Mutational analysis of a nanobody against a DUF1963 domain-containing protein

Target, a DUF1963 domain-containing protein or one domain of it: MTTLMIDAGPSAPDSVVTRRGGVPRAPAGTEWPCCASCEGPMQFLAQVVLNNNLDAGASEGKRGVLALFACQNDPGSCSDWEPTSGGNRALLFPLDGLEPLPCPEGAEGALLMLGEVRAVDLEQEAEDDYDLAREAWAARSERPESSVLGQLGGAPAWFQGDETPSCPSCAGTMPFVVQLEEGPDHSTAMNFGGAGCAYVFACEPCDRALLLWQC

Starting nanobody (VHH): EVQLVESGGGVVQPGGSLRLSCAASGFTVRDSPMHWVRQAPGKGPEWVSSILGRRGRILYADSVKGRFTISRDNSKNTLYLQMNSLRPEDTALYYCARTEKAYVINDTVYMVGLYSSQGTLVTVSS

Folding the sequences together gives this model.
């Protein structure tokens, strides 16, 4: 079984739902993430609501929200593809108490947010292989494969090889949470090297999440 | 143990064609970034083409775009380079290579953990 994330059309920009783009939601007092290399604010990519044991490897079935950011200030100079170099940030928050995260003073708001705000529906496919599940869904739904925006849980569909990280705090193998596609509209899409995917892992005991991408 | 064995080099007249093959063992070609690199006499290495990872994104150097075609046959675990409309400046030792990782940023291919073959000579002369 594969849990596919399907493009569900426009979304309200600040709601606490799984969506691409819009206004990130975070606990009060959260600071907007900045790139370790250029020190500029990172662009908000997506938030993912984690409601249950749908998280692969999560032992407690903890509910929460992932907020995902990547530096787009100087592509090629900031290492946004690496999980620990400081060019991206994955933040795991409790589901309750989330407020709109204010845009940093002096930043151009359009540079911090990507394209259209898109809602995501979850659909199950019997196929275990993510790439085959995407093909099966597209054939069944008569919609393009590009409408599949990723997968929630299961196993990462690696493009180049297994890069599952160890938790920087406890050294344990980090559970996989979500895989994200760039999206169908190149002018508003995430940038994972052109037709790549991001992979997000979380260590809930250590309150750590990491993002990396492959193409 | 990773091994790359290339073949298909030779002497050809300008405007001619050659097909290079690279048989791989010790890893799966489908799941690895694969590359062709060449080195002309007295010059440094020049990247020619790549086919990346499972989804097979393909990139070419401007000097060969439209003339060369990279491909792979995953059932034979083999990489190919079809070279058409060959020119004297294409004369070089051609290497197939595998990398542990590759990234594309602004159409530039960044390679990590390069392993290359011994090379096969292509000579284009009248």
């Amino acid at each position: 079984m594969t849990t596919l994330m399907i493009d569900a059309g426009p979304s309200a920009p600040d709601s606490v739902v799984t969506r691409r783009g819009g206004v990130p939601r975070a606990p009060a007092g959260t600071e907007w993430p900045c790139c370790a290399s250029c020190e500029g604010p990172m662009q908000f990519l997506a938030q993912v609501v984690l409601n249950n044991n749908l998280d692969a490897g999560a032992s407690e079935g903890k509910r929460g929200v992932l907020a995902l950011f990547a530096c787009q200030n100087d592509p090629g100079s900031c290492s946004d593809w690496e999980p620990t170099s400081g060019g991206n940030r994955a933040l795991l928050f409790p589901l309750d108490g989330l407020e709109p995260l204010p845009c940093p003073e002096g930043a151009e708001g359009a540079l911090l947010m990507l394209g259209e705000v898109r809602a995501v529906d979850l659909e199950q496919e019997a196929e275990d292989d993510y790439d085959l599940a995407r093909e099966a869904w597209a054939a069944r739904s008569e919609r393009p494969e590009s409408s599949v925006l990723g997968q929630l849980g299961g196993a990462p569909a690696w493009f180049q090889g297994d890069e599952t990280p160890s938790c920087p705090s406890c050294a344990g193998t980090m559970p996989f949470v979500v895989q994200l596609e760039e999206g169908p509209d190149h002018s508003t899409a995430m940038n994972f090297g052109g037709a790549g995917c991001a992979y997000v892992f979380a260590c809930e005991p250590c309150d750590r999440a990491l993002l990396l991408w492959q193409c | 143990e990773v091994q790359l064995v290339e073949s298909g080099g030779g002497v050809v007249q300008p405007g001619g064609s050659l097909r290079l093959s690279c048989a791989a063992s010790g890893f799966t070609v489908r799941d690895s970034p694969m590359h062709w690199v060449r080195q002309a006499p007295g010059k440094g290495p020049e990247w020619v083409s790549s086919i990346l990872g499972r989804r097979g994104r393909i990139l070419y150097a401007d000097s060969v775009k439209g003339r060369f075609t990279i491909s792979r046959d995953n059932s034979k675990n083999t990489l190919y380079l079809q070279m058409n409309s060959l020119r004297p400046e294409d004369t070089a030792l051609y290497y197939c290579a595998r990398t542990e990782k590759a990234y594309v940023i602004n159409d530039t291919v960044y390679m990590v953990g390069l392993y290359s073959s011994q090379g096969t000579l292509v000579t284009v002369s009248s």

The target site combined charged residues (Asp131 and Arg134 in a helix, Glu181 in a strand) with aromatic surfaces (Trp81, Phe159, Trp213) and loop residues including Pro75, Gly76, Gln160, Gly193 to Ala195, and Cys215. The binder met it mainly through residues 52–57 and 101–105. Numbering is sequential along each chain and follows no antibody scheme.

All structures and mutational effects were computed, not measured. Each design was built on and compared with the best so far, termed the reference.

1. R57Q/A102Q/Y103I replaced binder Arg57, hydrogen-bonded to the target's Gly193 and Gly194 backbone; Ala102, backbone-bonded to target Gln160; and Tyr103, resting on target Trp81 and Trp213. Once these mutations were made, the predicted interaction was strengthened, and the design became the reference. The binder shifted: Gln102 bonded to the target's Gly193 backbone, Ile103 met target Pro75, Gly76 and Trp213, and Gln57 made only marginal contact. The gain may have reflected this repositioning as a whole.

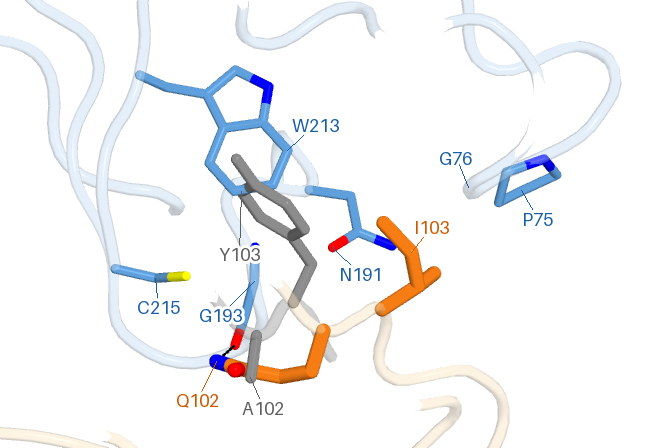
Y103I and A102Q near target Pro75, Gly193 and Trp213, with the old binder laid onto the new pose (old side chains gray, new orange, target blue). Only one of the repeated predictions is pictured each time, with dashes for its possible hydrogen bonds; the discussion ignores those that don't recur across predictions.

2. R54K/Q57L altered binder Arg54, salt-bridged to target Asp131, and Gln57, which grazed target Gly194 and Ala195. With both in place, the target was predicted to be engaged better, and the pair was carried forward. Lys54 kept the bridge, bonded to the target's Trp158 backbone and lay against its Phe159. Leu57 covered target Gly194 and Ala195, small residues that plausibly suited a nonpolar partner.

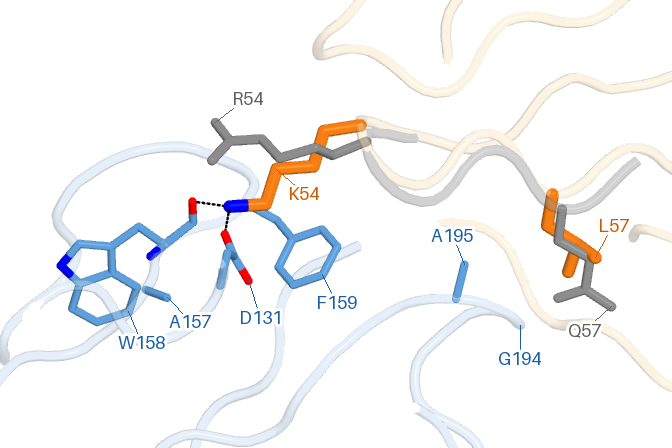
R54K and Q57L with target Asp131, Trp158, Phe159, Gly194 and Ala195.

3. G53K/I105R changed binder Gly53, just touching target Cys215, and Ile105, against target Pro75. Carrying these mutations, the modelled complex appeared far less stable than the reference, which was kept. No reliable pose emerged, so contacts could not explain the loss.

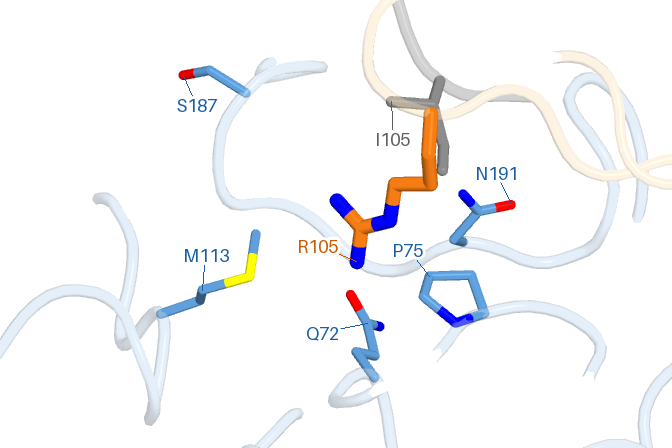
I105R near target Pro75, Ser187 and Asn191, with the variant laid onto the earlier pose.

4. L57F/V112F enlarged binder Leu57, on target Gly194 and Ala195, and Val112, on target Gly76 and Trp81. When the pair was introduced, predicted binding was greatly weakened, and the reference stood. Despite new contacts elsewhere, Phe57 retained only target Ala195 and Phe112 only target Gly76, suggesting that one or both rigid rings fitted poorly.

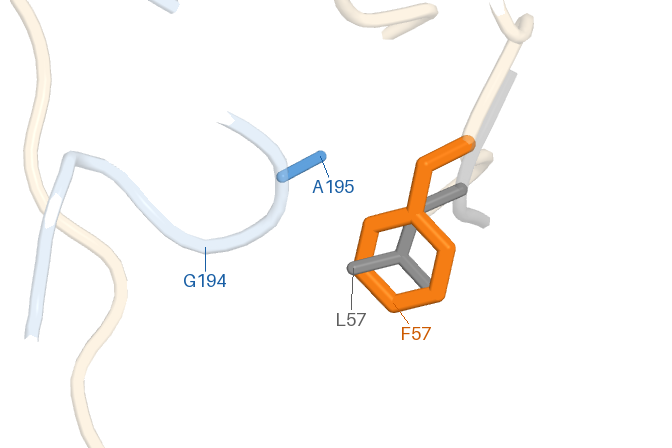
L57F beside target Gly194 and Ala195.

5. P33V/V104I changed binder Pro33, which brushed target Cys215, and Val104, which touched target Gly194 and bonded through its backbone to target Asn191. The mutations seemed to leave predicted affinity about where it was, and were not retained. Val33 settled against target Cys215 and Ile104 additionally reached target Gly193, but binder Leu57 lost target Gly194. Gains and losses may have cancelled.

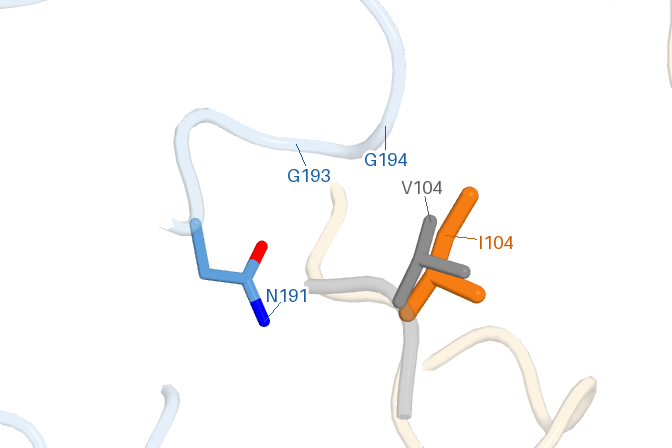
V104I with target Asn191, Gly193 and Gly194.

6. K101M/I103L replaced binder Lys101, which lay along target Trp81 and Trp213 and hydrogen-bonded to target Gln160, and Ile103, on target Pro75 and Trp213. Once these mutations were made, the computed interaction was severely undermined, and both were discarded. Met101 kept the tryptophan contacts but, lacking an amine, lost the hydrogen bond, while Leu103 left target Trp213. Either loss could have contributed.

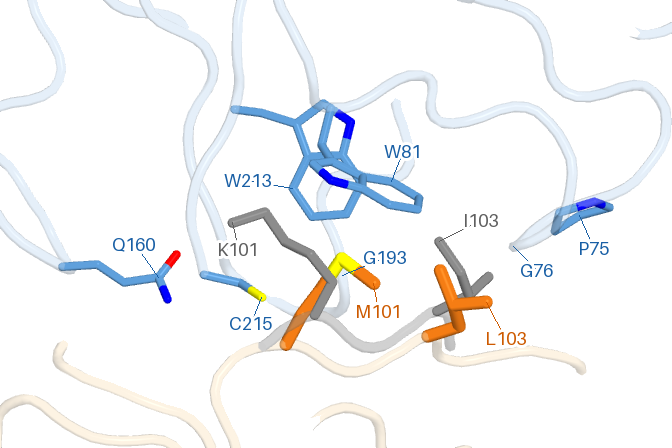
I103L and K101M with target Pro75, Trp81, Gln160 and Trp213.

7. P33G/G53M altered binder Pro33 and Gly53, both in marginal contact with target Cys215. With these in place, the target was predicted to be engaged far worse than by the reference, which remained. The pose was uncertain; a loosened loop at 33 or crowding at 53 were only conjectures.

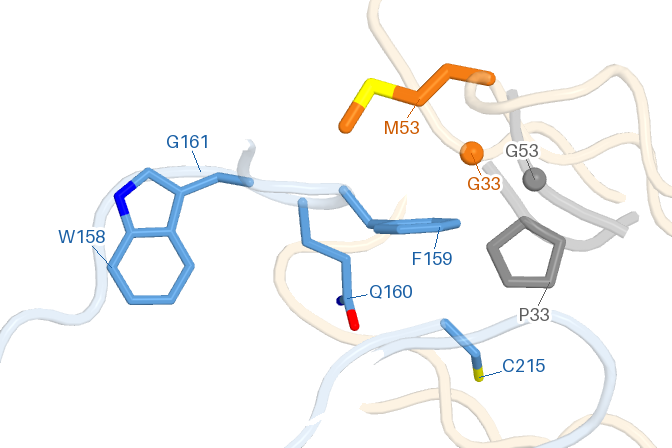
G53M and P33G near target Phe159, Gln160 and Cys215.

8. G53N/R55G/I105L changed binder Gly53, near target Cys215; Ile105, on target Pro75; and Arg55, which salt-bridged target Asp131 and Glu181 and lay on target Phe159. Carrying these mutations, the modelled complex appeared much less stable, and the reference was kept. Asn53 bonded to the target's Cys215 backbone, but Leu105 made only glancing contacts and Gly55 none that persisted. Losing both salt bridges was a likely, though not isolated, cause.

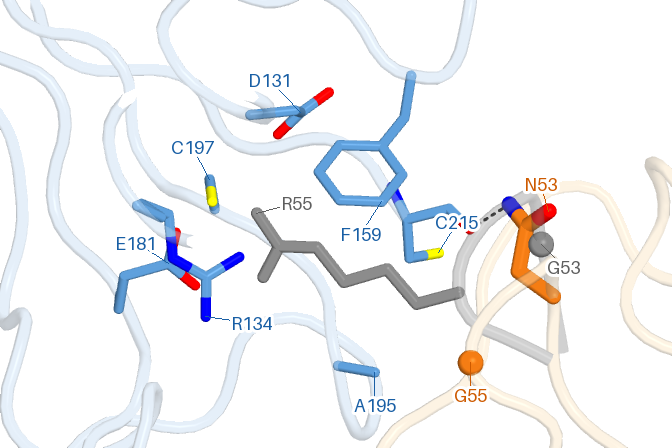
R55G and G53N with target Asp131, Phe159, Glu181 and Cys215.

9. P33A/K101R replaced binder Pro33, skimming target Cys215, and Lys101, contacting target Trp81, Trp213 and Gln160. When the pair was introduced, predicted binding was weakened, and the reference stood. Ala33 had no stable contact, while Arg101 kept the lysine's partners and added a salt bridge to target Glu163. These contacts did not readily explain the decline.

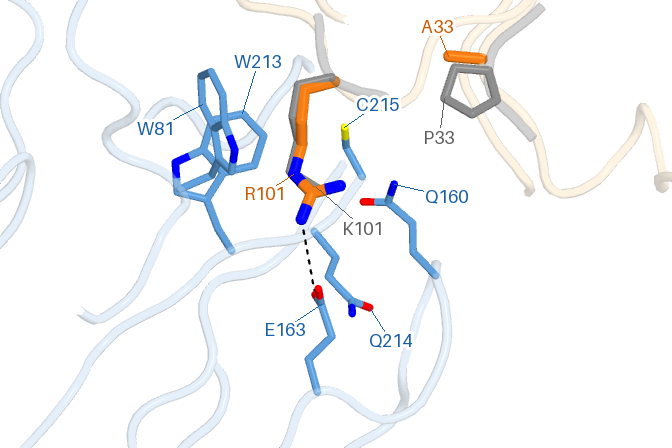
K101R and P33A with target Trp81, Gln160, Glu163 and Trp213.

10. L52Q/K54V changed binder Leu52, which grazed target Gly193 and Ala195, and Lys54, which engaged target Asp131, Trp158 and Phe159. The mutations seemed to leave predicted affinity higher, and this design became the reference. Gln52 lay against target Cys215 and hydrogen-bonded to its backbone, whereas Val54 kept only target Phe159. The salt bridge at 54 thus appeared dispensable, perhaps offset by the new amide bond to the backbone.

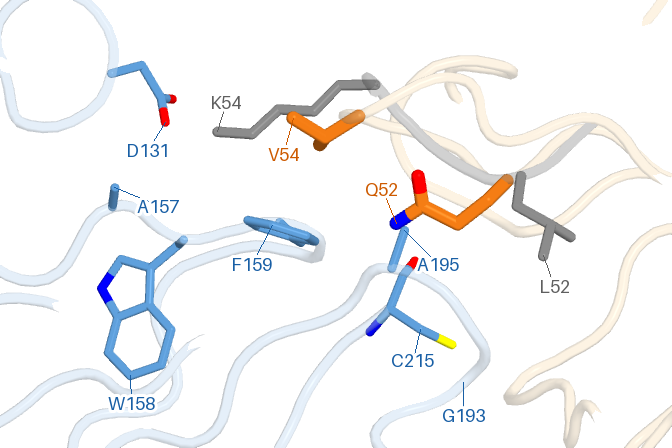
L52Q and K54V with target Asp131, Phe159 and Cys215.

11. Q52L/Q102A/I103Y restored starting residues at binder Gln52 and Gln102, bonded to the target backbone at Cys215 and Gly193 respectively, and at Ile103, on target Pro75, Gly76 and Trp213. Once these reversions were made, the predicted interaction was strongly undermined, and they were dropped. Leu52 touched target Cys215, Ala102 bonded through its backbone to target Gln160, and Tyr103 moved to target Trp81. The missing glutamine hydrogen bonds probably contributed.

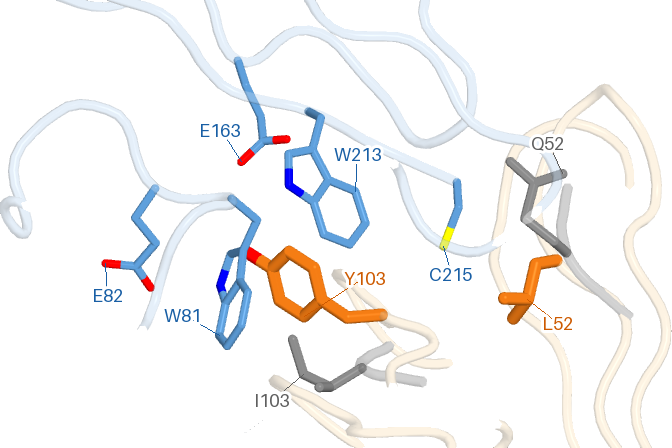
I103Y and Q52L near target Trp81, Trp213 and Cys215, with the old binder laid onto the new pose.

12. V54I/R55N altered binder Val54 and Arg55, both on target Phe159, the latter also bridging target Asp131 and Glu181. With these in place, the target was predicted to be engaged far worse, leaving the reference unchanged. No dependable pose was obtained, although short, neutral asparagine would not be expected to replace arginine between two carboxylates.

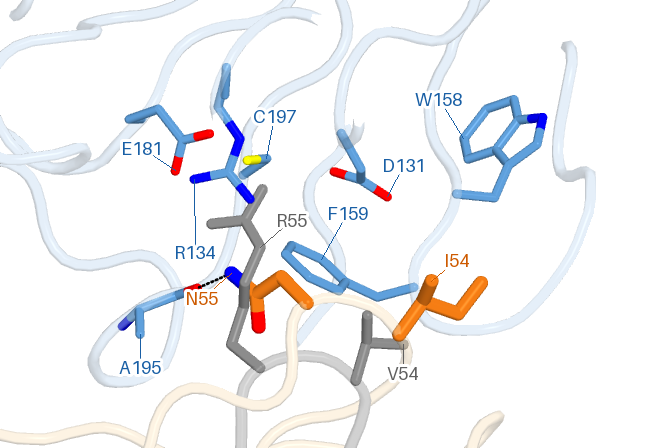
R55N and V54I with target Asp131, Arg134, Phe159 and Glu181.

13. Q52M/V54F/L57Q replaced binder Gln52, bonded to target Cys215; Val54, on target Phe159; and Leu57, on target Gly194 and Ala195. Carrying these mutations, the modelled complex appeared far less stable, and the design was set aside. Met52 lost target Cys215, Phe54 stayed on target Phe159, and Gln57 bonded to the target's Ala195 backbone but left its Gly194. Poorer anchoring at 52 and 57 was one plausible explanation.

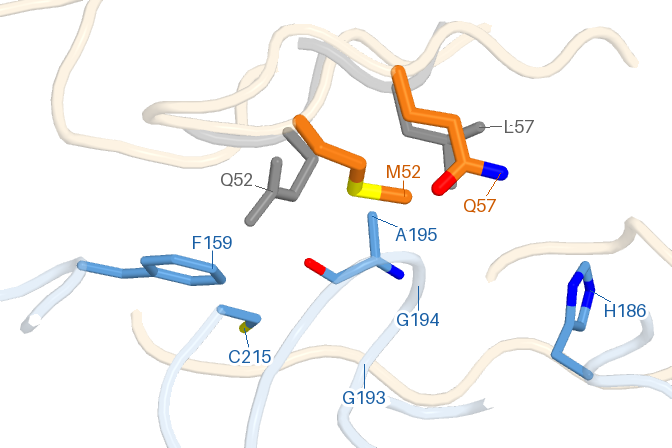
Q52M and L57Q with target Gly194, Ala195 and Cys215.

14. Q102F/I103F changed binder Gln102, bonded to target Gly193, and Ile103, against target Pro75, Gly76 and Trp213. When the pair was introduced, predicted binding was sharply weakened, and the reference stood. The binder could not be placed reliably, but phenylalanine at 102 would lack the amide needed for the earlier hydrogen bond.

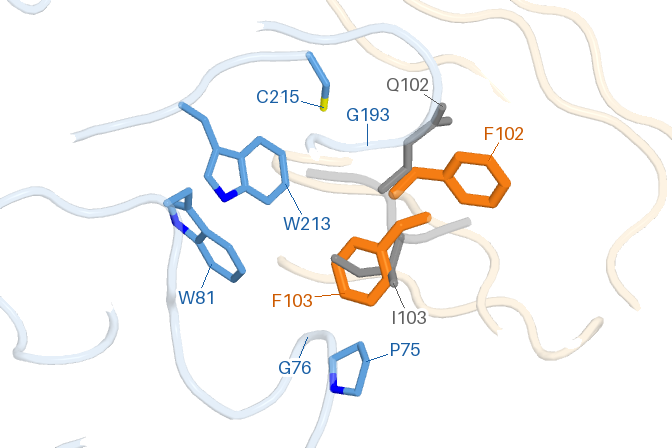
I103F and Q102F near target Pro75, Gly193 and Trp213, with the variant laid onto the earlier pose.

15. V54Y/E100R/I103W replaced binder Val54, on target Phe159; Glu100, backbone-bonded to target Gln160 and near the like-charged target Glu82; and Ile103, on target Pro75, Gly76 and Trp213. The mutations seemed to leave predicted affinity lower, and were not kept. Tyr54 hydrogen-bonded to target Asp131, Arg100 removed the like-charge pairing, and Trp103 additionally reached target Asp80 and Asn191. These apparently favorable contacts left the result unexplained.

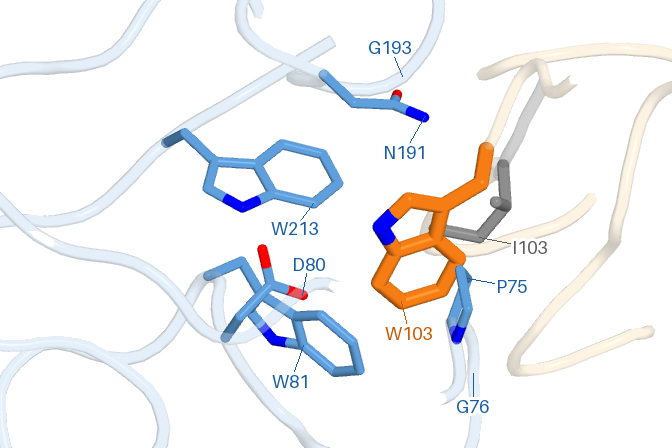
I103W with target Pro75, Gly76, Asp80, Asn191 and Trp213.

16. I103Y/V104I altered binder Ile103, on target Pro75, Gly76 and Trp213, and Val104, on target Gly194. Once these mutations were made, the predicted interaction was essentially preserved, and the reference was retained. Tyr103 added target Trp81 and a hydrogen bond to target Asp80; Ile104 added target Gly193 and a backbone bond to target Asn191. Tolerance of this ring suggested that the losses in designs 11 and 14 owed more to mutations outside position 103.

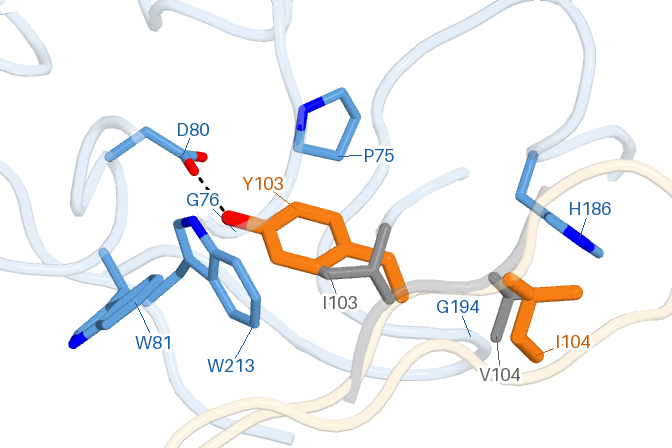
I103Y and V104I with target Pro75, Asp80, Trp81, Gly194 and Trp213.

Design 10 was the best overall, carrying L52Q/R54V/R57L/A102Q/Y103I relative to the start. Its interface was modelled with confidence, and its predicted binding was far better than that of the starting nanobody.

Final sequence: EVQLVESGGGVVQPGGSLRLSCAASGFTVRDSPMHWVRQAPGKGPEWVSSIQGVRGLILYADSVKGRFTISRDNSKNTLYLQMNSLRPEDTALYYCARTEKQIVINDTVYMVGLYSSQGTLVTVSS

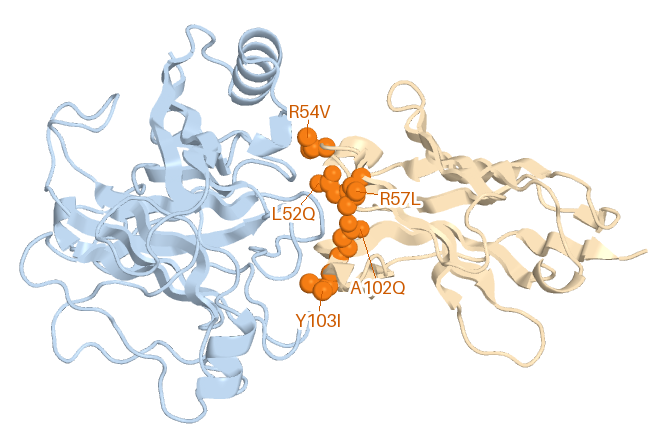
The final complex, with the target pale blue, the binder pale orange and side chains differing from the start as orange spheres.

The predictions favored polar anchors surrounded by compact nonpolar packing, although no mutation was tested alone. Binder Arg55 paired with target Asp131 and Glu181 despite the nearby target Arg134. Binder Gln52 and Gln102 offered amides to the target backbone at Cys215 and Gly193, while binder Lys101 laid its chain along target Trp81 and Trp213 and bonded to target Gln160. Aliphatic binder residues completed the interface: Val54 on target Phe159, Leu57 and Val104 around target Gly194, Ile103 and Ile105 on target Pro75, and Val112 on target Trp81. Tyrosine at 103 with isoleucine at 104 was tolerated without benefit. The predictions disfavored designs that replaced the polar anchors, added a side chain at binder Gly53, or included aromatic rings at binder positions 54, 57, 102 or 112.